A helical minibinder against a Paenibacillus phasin domain

A tryptophan, flanked by methionines and a phenylalanine, was the most distinctive residue of the site on this target, a phasin domain-containing protein from an unclassified Paenibacillus. The binder was a 64-residue minibinder with two helices. All structures and binding changes described here were predicted by computation, and none was observed experimentally.

Target sequence: MVTSSQVSGYSTQCTELIRSAQACSSEMSQSIKGMTSYWNEMGQAQFAAECQSWIKAMNEVQRQLSQVQTSLNQYSNQLKQEELAKEREAARQREQEAAARNAAKSSTTVKAK

Starting binder sequence: KKKDDDDDYEDDFKKIKDIFKKTFKKIYDALKKIGKILEDSGDKGKKAIKAVKSIKDFLKKFKD

Backbone model:
């Protein structure tokens, strides 16, 4: 059974993965500047095409990781609401038991005296 | 036969490939862990499990 806090931790991990994918895409984009013409002149245009496909893949991964993060945040919020509801219900039960004991004491005191 | 064995352009391509592969492995390994833990969440984690599987399937296209 996972907790709201544990799921939130995985959402934070998604932030780091998004940043890693973003850095990867940027580093590859910067590294291929000027190399596309060089590879085309050497008859190796497939290298540029492959690198561009990797850049596009990392950009798409960033987008999909944002969707995972949104889903994890929604799940974490649902777990948090369940945890809070359990705490409120327990508090109400303690108040009802305390009120019942006080009413019984008052009723018993009146009758005995 | 290959065109020119004396040129370093294949080394430049390999460097960029290594950058991609390193980040790919990091993301894929993390998603395996997240997906495994969410399998225990039941119906409440279903959207997150589906999203994780979608990314893993997309990334498998680049495993070679």

In the starting model, binder F13, I16, K17, F20 and F62 surrounded that tryptophan, W54. The binder's first helix ran from the target's Y38, W39 and F47, past M28 and L17, to Y10 and Y75. Its second helix returned along target V68, L65 and V61. Every change below was made in the binder, and each mutant was built on and compared with the best design so far.

A51F made no appreciable difference to predicted binding and was not kept. On the second helix, the alanine had touched target V68, and the phenylalanine reached Q67 and S71 as well. There was evidently room for a ring, but its new neighbors were polar and may have offered it little hydrophobic burial.

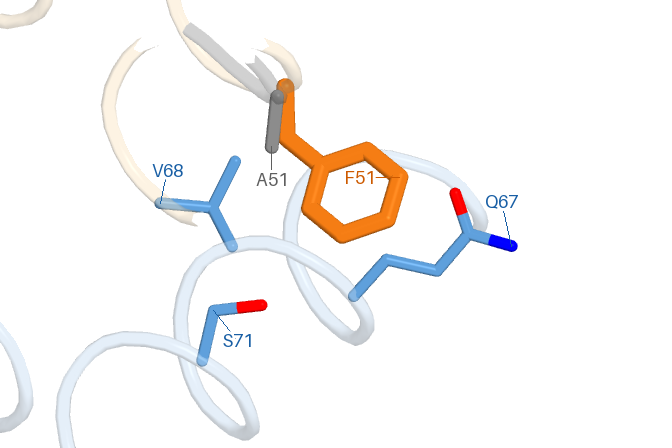
A51F beside target Q67, V68 and S71, with the old side chain gray, the new one orange and target residues blue, as in all the close-ups. Here and below, any dashes link polar atoms that lie close in one sampled model; the discussion ignores those that don't recur across predictions.

I34S+K47N was predicted to diminish binding, so the starting design stayed. Binder I34 had rested against target Y10, whereas the serine lay by L72. Position 47 remained marginal. The whole binder shifted, and its Y9 lost target M42, Q44 and the backbone hydrogen bond to W39, although some new contacts formed. Removing hydrophobic bulk beside Y10 may have loosened the fit, but neither change was tested alone.

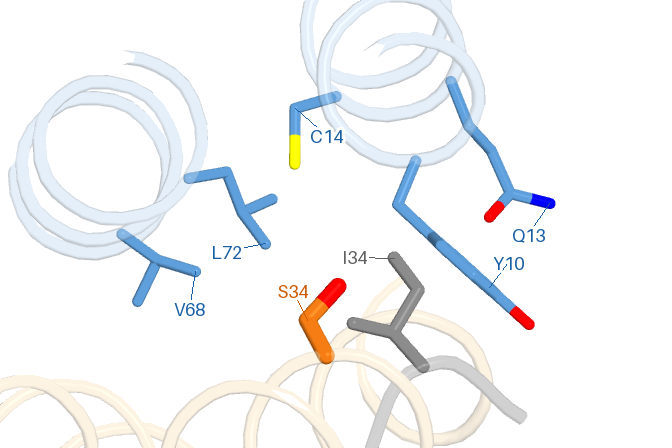
I34S with target Y10, Q13, C14, V68 and L72.

S41D+V52I outperformed the starting design in silico and became the best design so far. At the end of the first helix, the serine had simply leaned on target Y75. The aspartate hydrogen-bonded to Y75 and to the backbone of target V2, and touched M1 and V2. Binder I52 covered target V68 as the valine had. Elsewhere, binder L31 gained target L65 while binder L38 lost L72. A carboxylate is a good hydrogen-bond acceptor, which could explain the gain, though the larger isoleucine may have contributed.

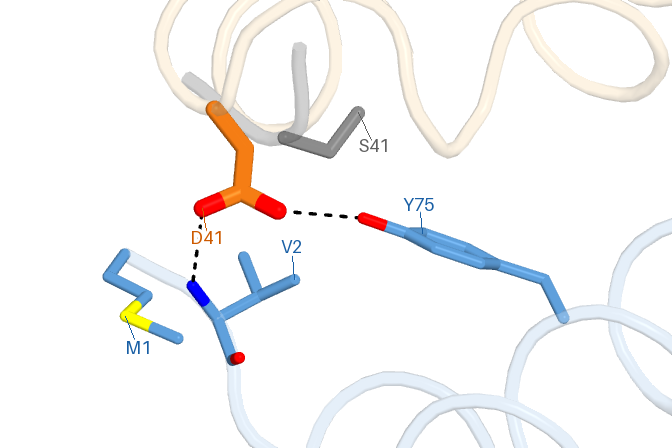
S41D with target M1, V2 and Y75.

Y9V left predicted binding essentially unchanged and was set aside. Near the start of the first helix, the valine still met target Y38, W39, M42, Q44 and F47, but the backbone hydrogen bond to W39 disappeared. Despite the aromatic surroundings, neither the tyrosine ring nor that bond seemed essential.

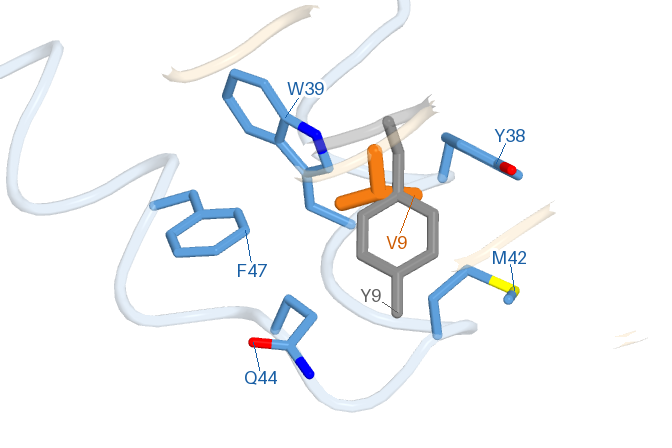
Y9V among target Y38, W39, M42, Q44 and F47.

K47P+F58R was disfavored by the calculation and dropped. Binder F58 had lain across target A57, E60 and V61, while the arginine kept only E60. Position 47 just grazed target S71 before and after. An opposite charge beside E60 may have been a poor substitute for covering nonpolar surface, and a proline could also have disturbed the second helix.

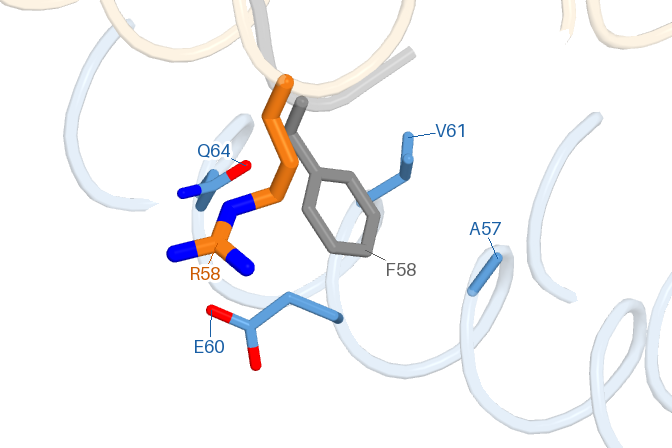
F58R with target A57, E60, V61 and Q64.

F24V was predicted to stabilize the complex and was carried forward. Both side chains on this part of the first helix only brushed target M58, so direct contact did not explain the result. Around it, binder F20 gained target A57 and binder L31 gained L17, while binder I19 lost M28 and binder T23 lost S20. The smaller side chain may have let its neighbors settle more comfortably.

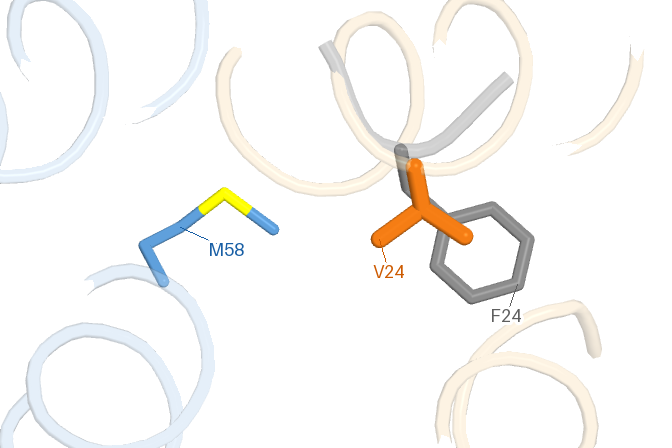
F24V near target M58.

For F20Y+L59Y, the predicted effect was strongly negative, and the mutant was discarded. Binder Y20 kept the phenylalanine's partners, target M28, W54, A57 and M58, but brought a hydroxyl into this nonpolar pocket. Binder L59 had touched target V61, whereas the tyrosine found no stable partner. Contacts also rearranged farther along the first helix. Burying a hydroxyl without a hydrogen bond is costly, and a bulky Y59 may have fitted badly; either could account for the loss.

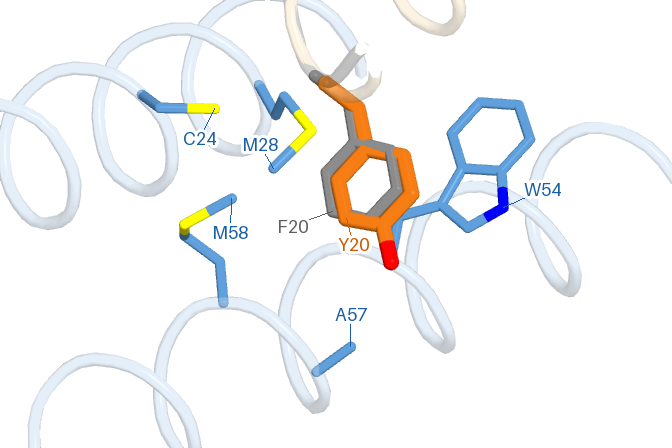
F20Y with target C24, M28, W54, A57 and M58.

I16L came out level with the best design so far in silico and was not adopted. The leucine retained target M28, S31 and C51 but no longer reached W54. This pocket apparently accepted either branching pattern, perhaps because binder F13 and F20 still covered the tryptophan.

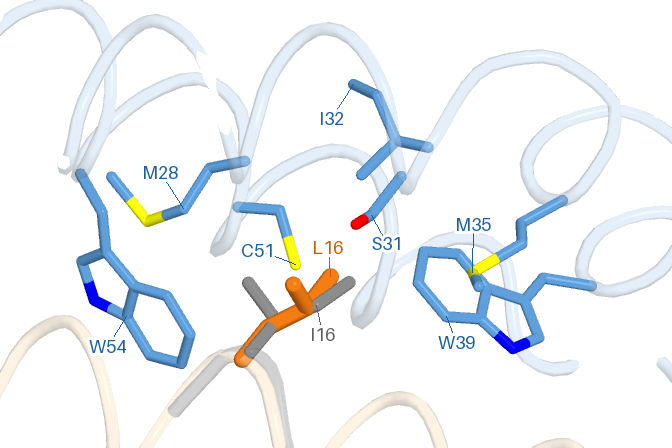
I16L with target M28, S31, I32, M35, W39, C51 and W54.

K44R had a neutral predicted effect, and the lysine stayed. At the start of the second helix, both residues lay along target Y75 and formed a salt bridge with E82. Each offered a long aliphatic stem and a positive tip, which probably made them interchangeable here.

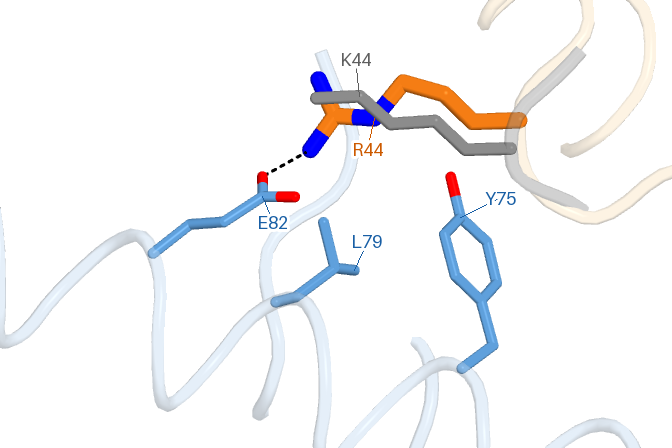
K44R with target Y75, L79 and E82.

The calculation neither favored nor disfavored Y9E, which was not retained. The glutamate kept target Y38, W39 and M42 but lost Q44, F47 and the backbone hydrogen bond. Tolerance of a charge suggested that this position lay at a solvent-accessible rim of the interface.

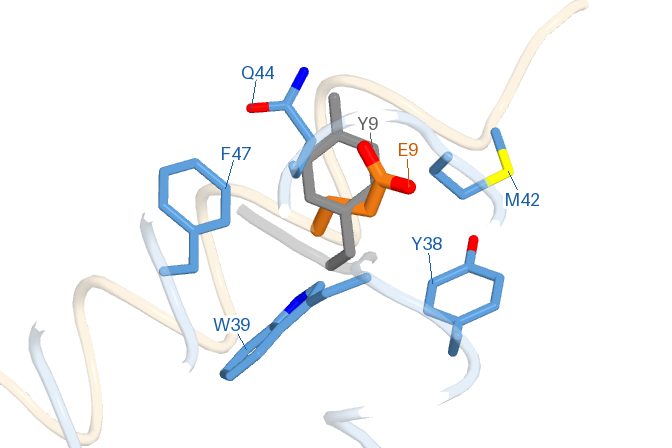
Y9E among target Y38, W39, M42, Q44 and F47.

I16L+I34F+K44F underperformed in silico and went no further. Binder L16 again missed target W54. Binder F34 added L17 to the isoleucine's contacts with target Y10 and Q13. Binder F44 kept target Y75 and reached Q78, but gave up the salt bridge with E82. Binder L31, A48 and A51 also lost contacts. Since I16L alone had been neutral, the likelier causes were crowding at position 34, the missing charge at 44, or both.

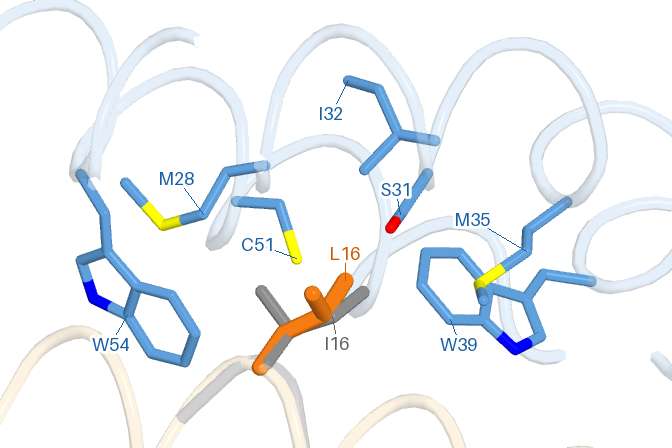
I16L, one of the mutant's three changes, with target M28, S31, I32, M35, W39, C51 and W54.

K26R+A30V+L31N was predicted to destabilize the complex and was not kept. Midway along the first helix, the arginine touched target L17 in place of the lysine's hydrogen bond to S20. The valine kept L17 and added target Q13. Binder L31 had bridged target L17 and L65, while the asparagine scarcely reached L65. A polar amide between two leucines was a plausible liability, though the changes were not separated.

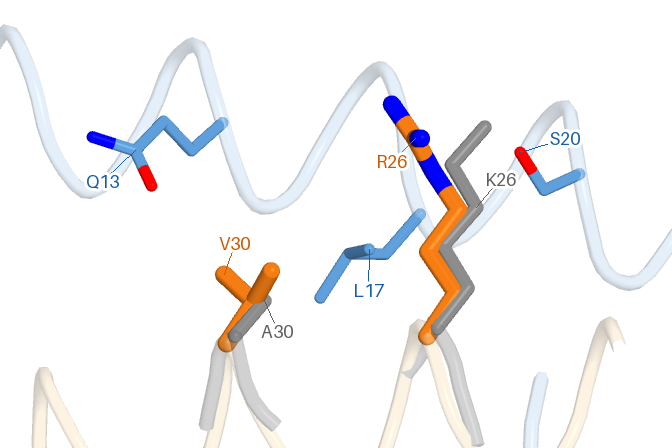
K26R and A30V with target Q13, L17 and S20.

With Y9T, predicted binding held steady, and the tyrosine remained. The threonine touched only target W39 and F47 and lacked the backbone hydrogen bond, while binder K26 picked up a salt bridge with target E16. Like the valine and glutamate, it suggested that little depended on the side chain at position 9.

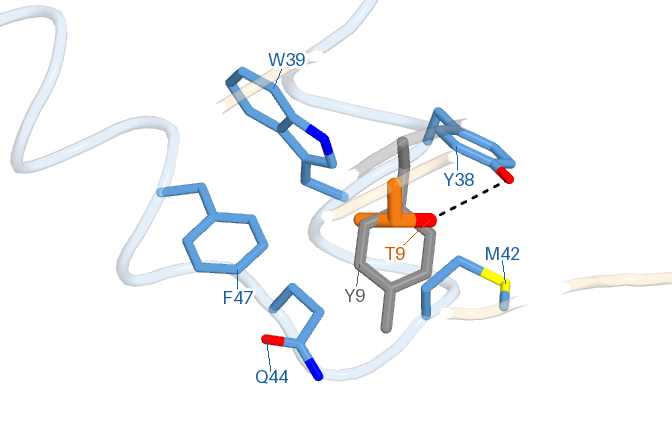
Y9T among target Y38, W39, M42, Q44 and F47.

K26R+A30S+K47R performed about as well as the best design so far in silico and did not replace it. This time binder R26 kept the hydrogen bond to target S20, and binder S30 touched L17 as the alanine had. Unlike the marginal lysine, binder R47 lay against target S71 and hydrogen-bonded to Q74, with no net benefit for the mutant. Arginine at 26 thus seemed tolerable, pointing to A30V or L31N as the likelier source of the earlier loss.

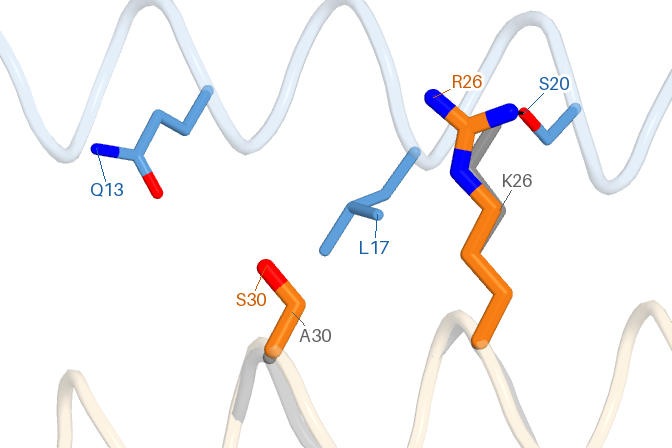
K26R and A30S with target Q13, L17 and S20.

G45A+S54T+I55L was predicted to boost binding and became the best design so far. All three changes lay in the second helix. The alanine settled against target Y75, which the glycine had hardly reached, and binder T54 stayed at the fringe of target Q64. Binder L55 kept target Q64 and L65, added V61 and made a backbone hydrogen bond to Q64. Binder I27 gained target L65 but lost A21, and binder L31 lost L17 and L65. Alanine and leucine suit helices better than glycine and isoleucine, so a steadier helix and closer packing may both have helped.

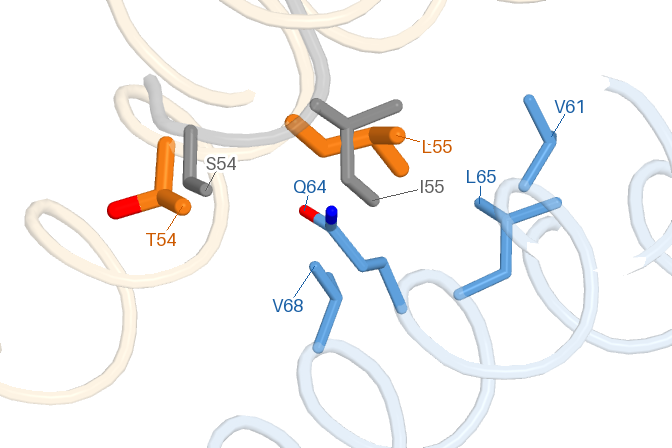
I55L and S54T with target V61, Q64, L65 and V68.

E10R+D12L had no clear effect on predicted binding and was left out. Binder position 10 touched target F47 with either charge. The leucine extended the aspartate's contact with target M35 to S31 and W39, while binder Y9 lost its backbone hydrogen bond. The added hydrophobic contact may have been too peripheral to matter, or was offset by the other differences.

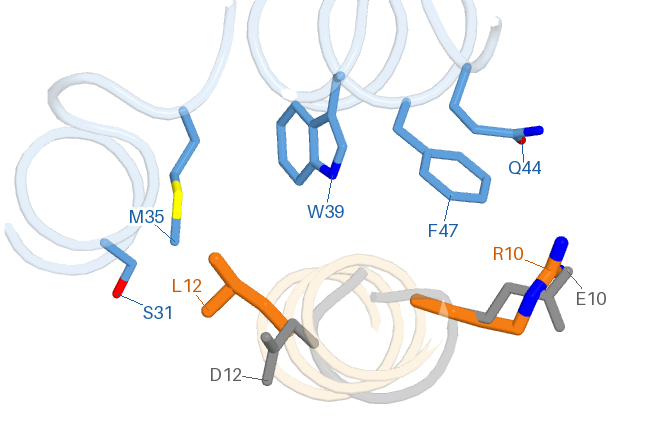
D12L and E10R with target S31, M35, W39, Q44 and F47.

The best design overall carried F24V+S41D+G45A+V52I+S54T+I55L. It far outperformed the starting design in silico, and its interface was predicted with confidence.

Final binder sequence: KKKDDDDDYEDDFKKIKDIFKKTVKKIYDALKKIGKILEDDGDKAKKAIKAIKTLKDFLKKFKD

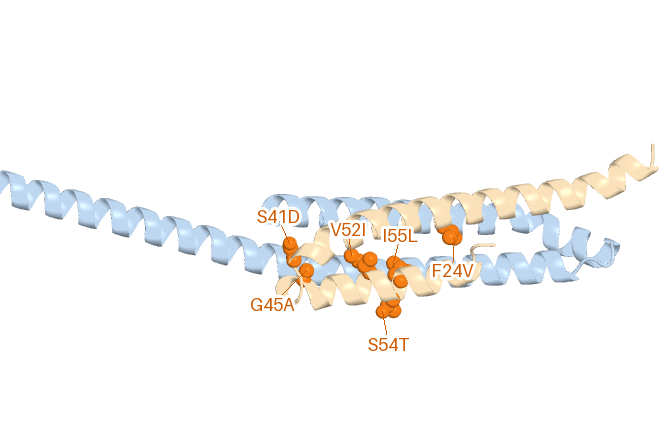
The final complex, with the target pale blue, the binder pale orange and the side chains that differ from the start shown as orange spheres.

Taken together, the predictions favored a long nonpolar binder face with polar anchors at its edge. Binder F13, an aliphatic residue at 16 and F20 enclosed target W54 and its neighbors. Binder I27, I52, L55 and F58 covered the strip formed by target A57, V61, L65 and V68, and binder I34 met Y10. Around target Y75, the favored arrangement was an aspartate at binder position 41, an alanine at 45, and a lysine or arginine at 44 to pair with target E82. Valine was preferred to phenylalanine at binder position 24, the only gain traced to a single change, while positions 9 and 51 tolerated quite different side chains.

The calculation disfavored mutants that put polar groups at binder positions 20, 31, 34 or 58, aromatic bulk at 34, 44 or 59, or a proline at 47. Each of these came with other changes, so they are cautions rather than established individual effects.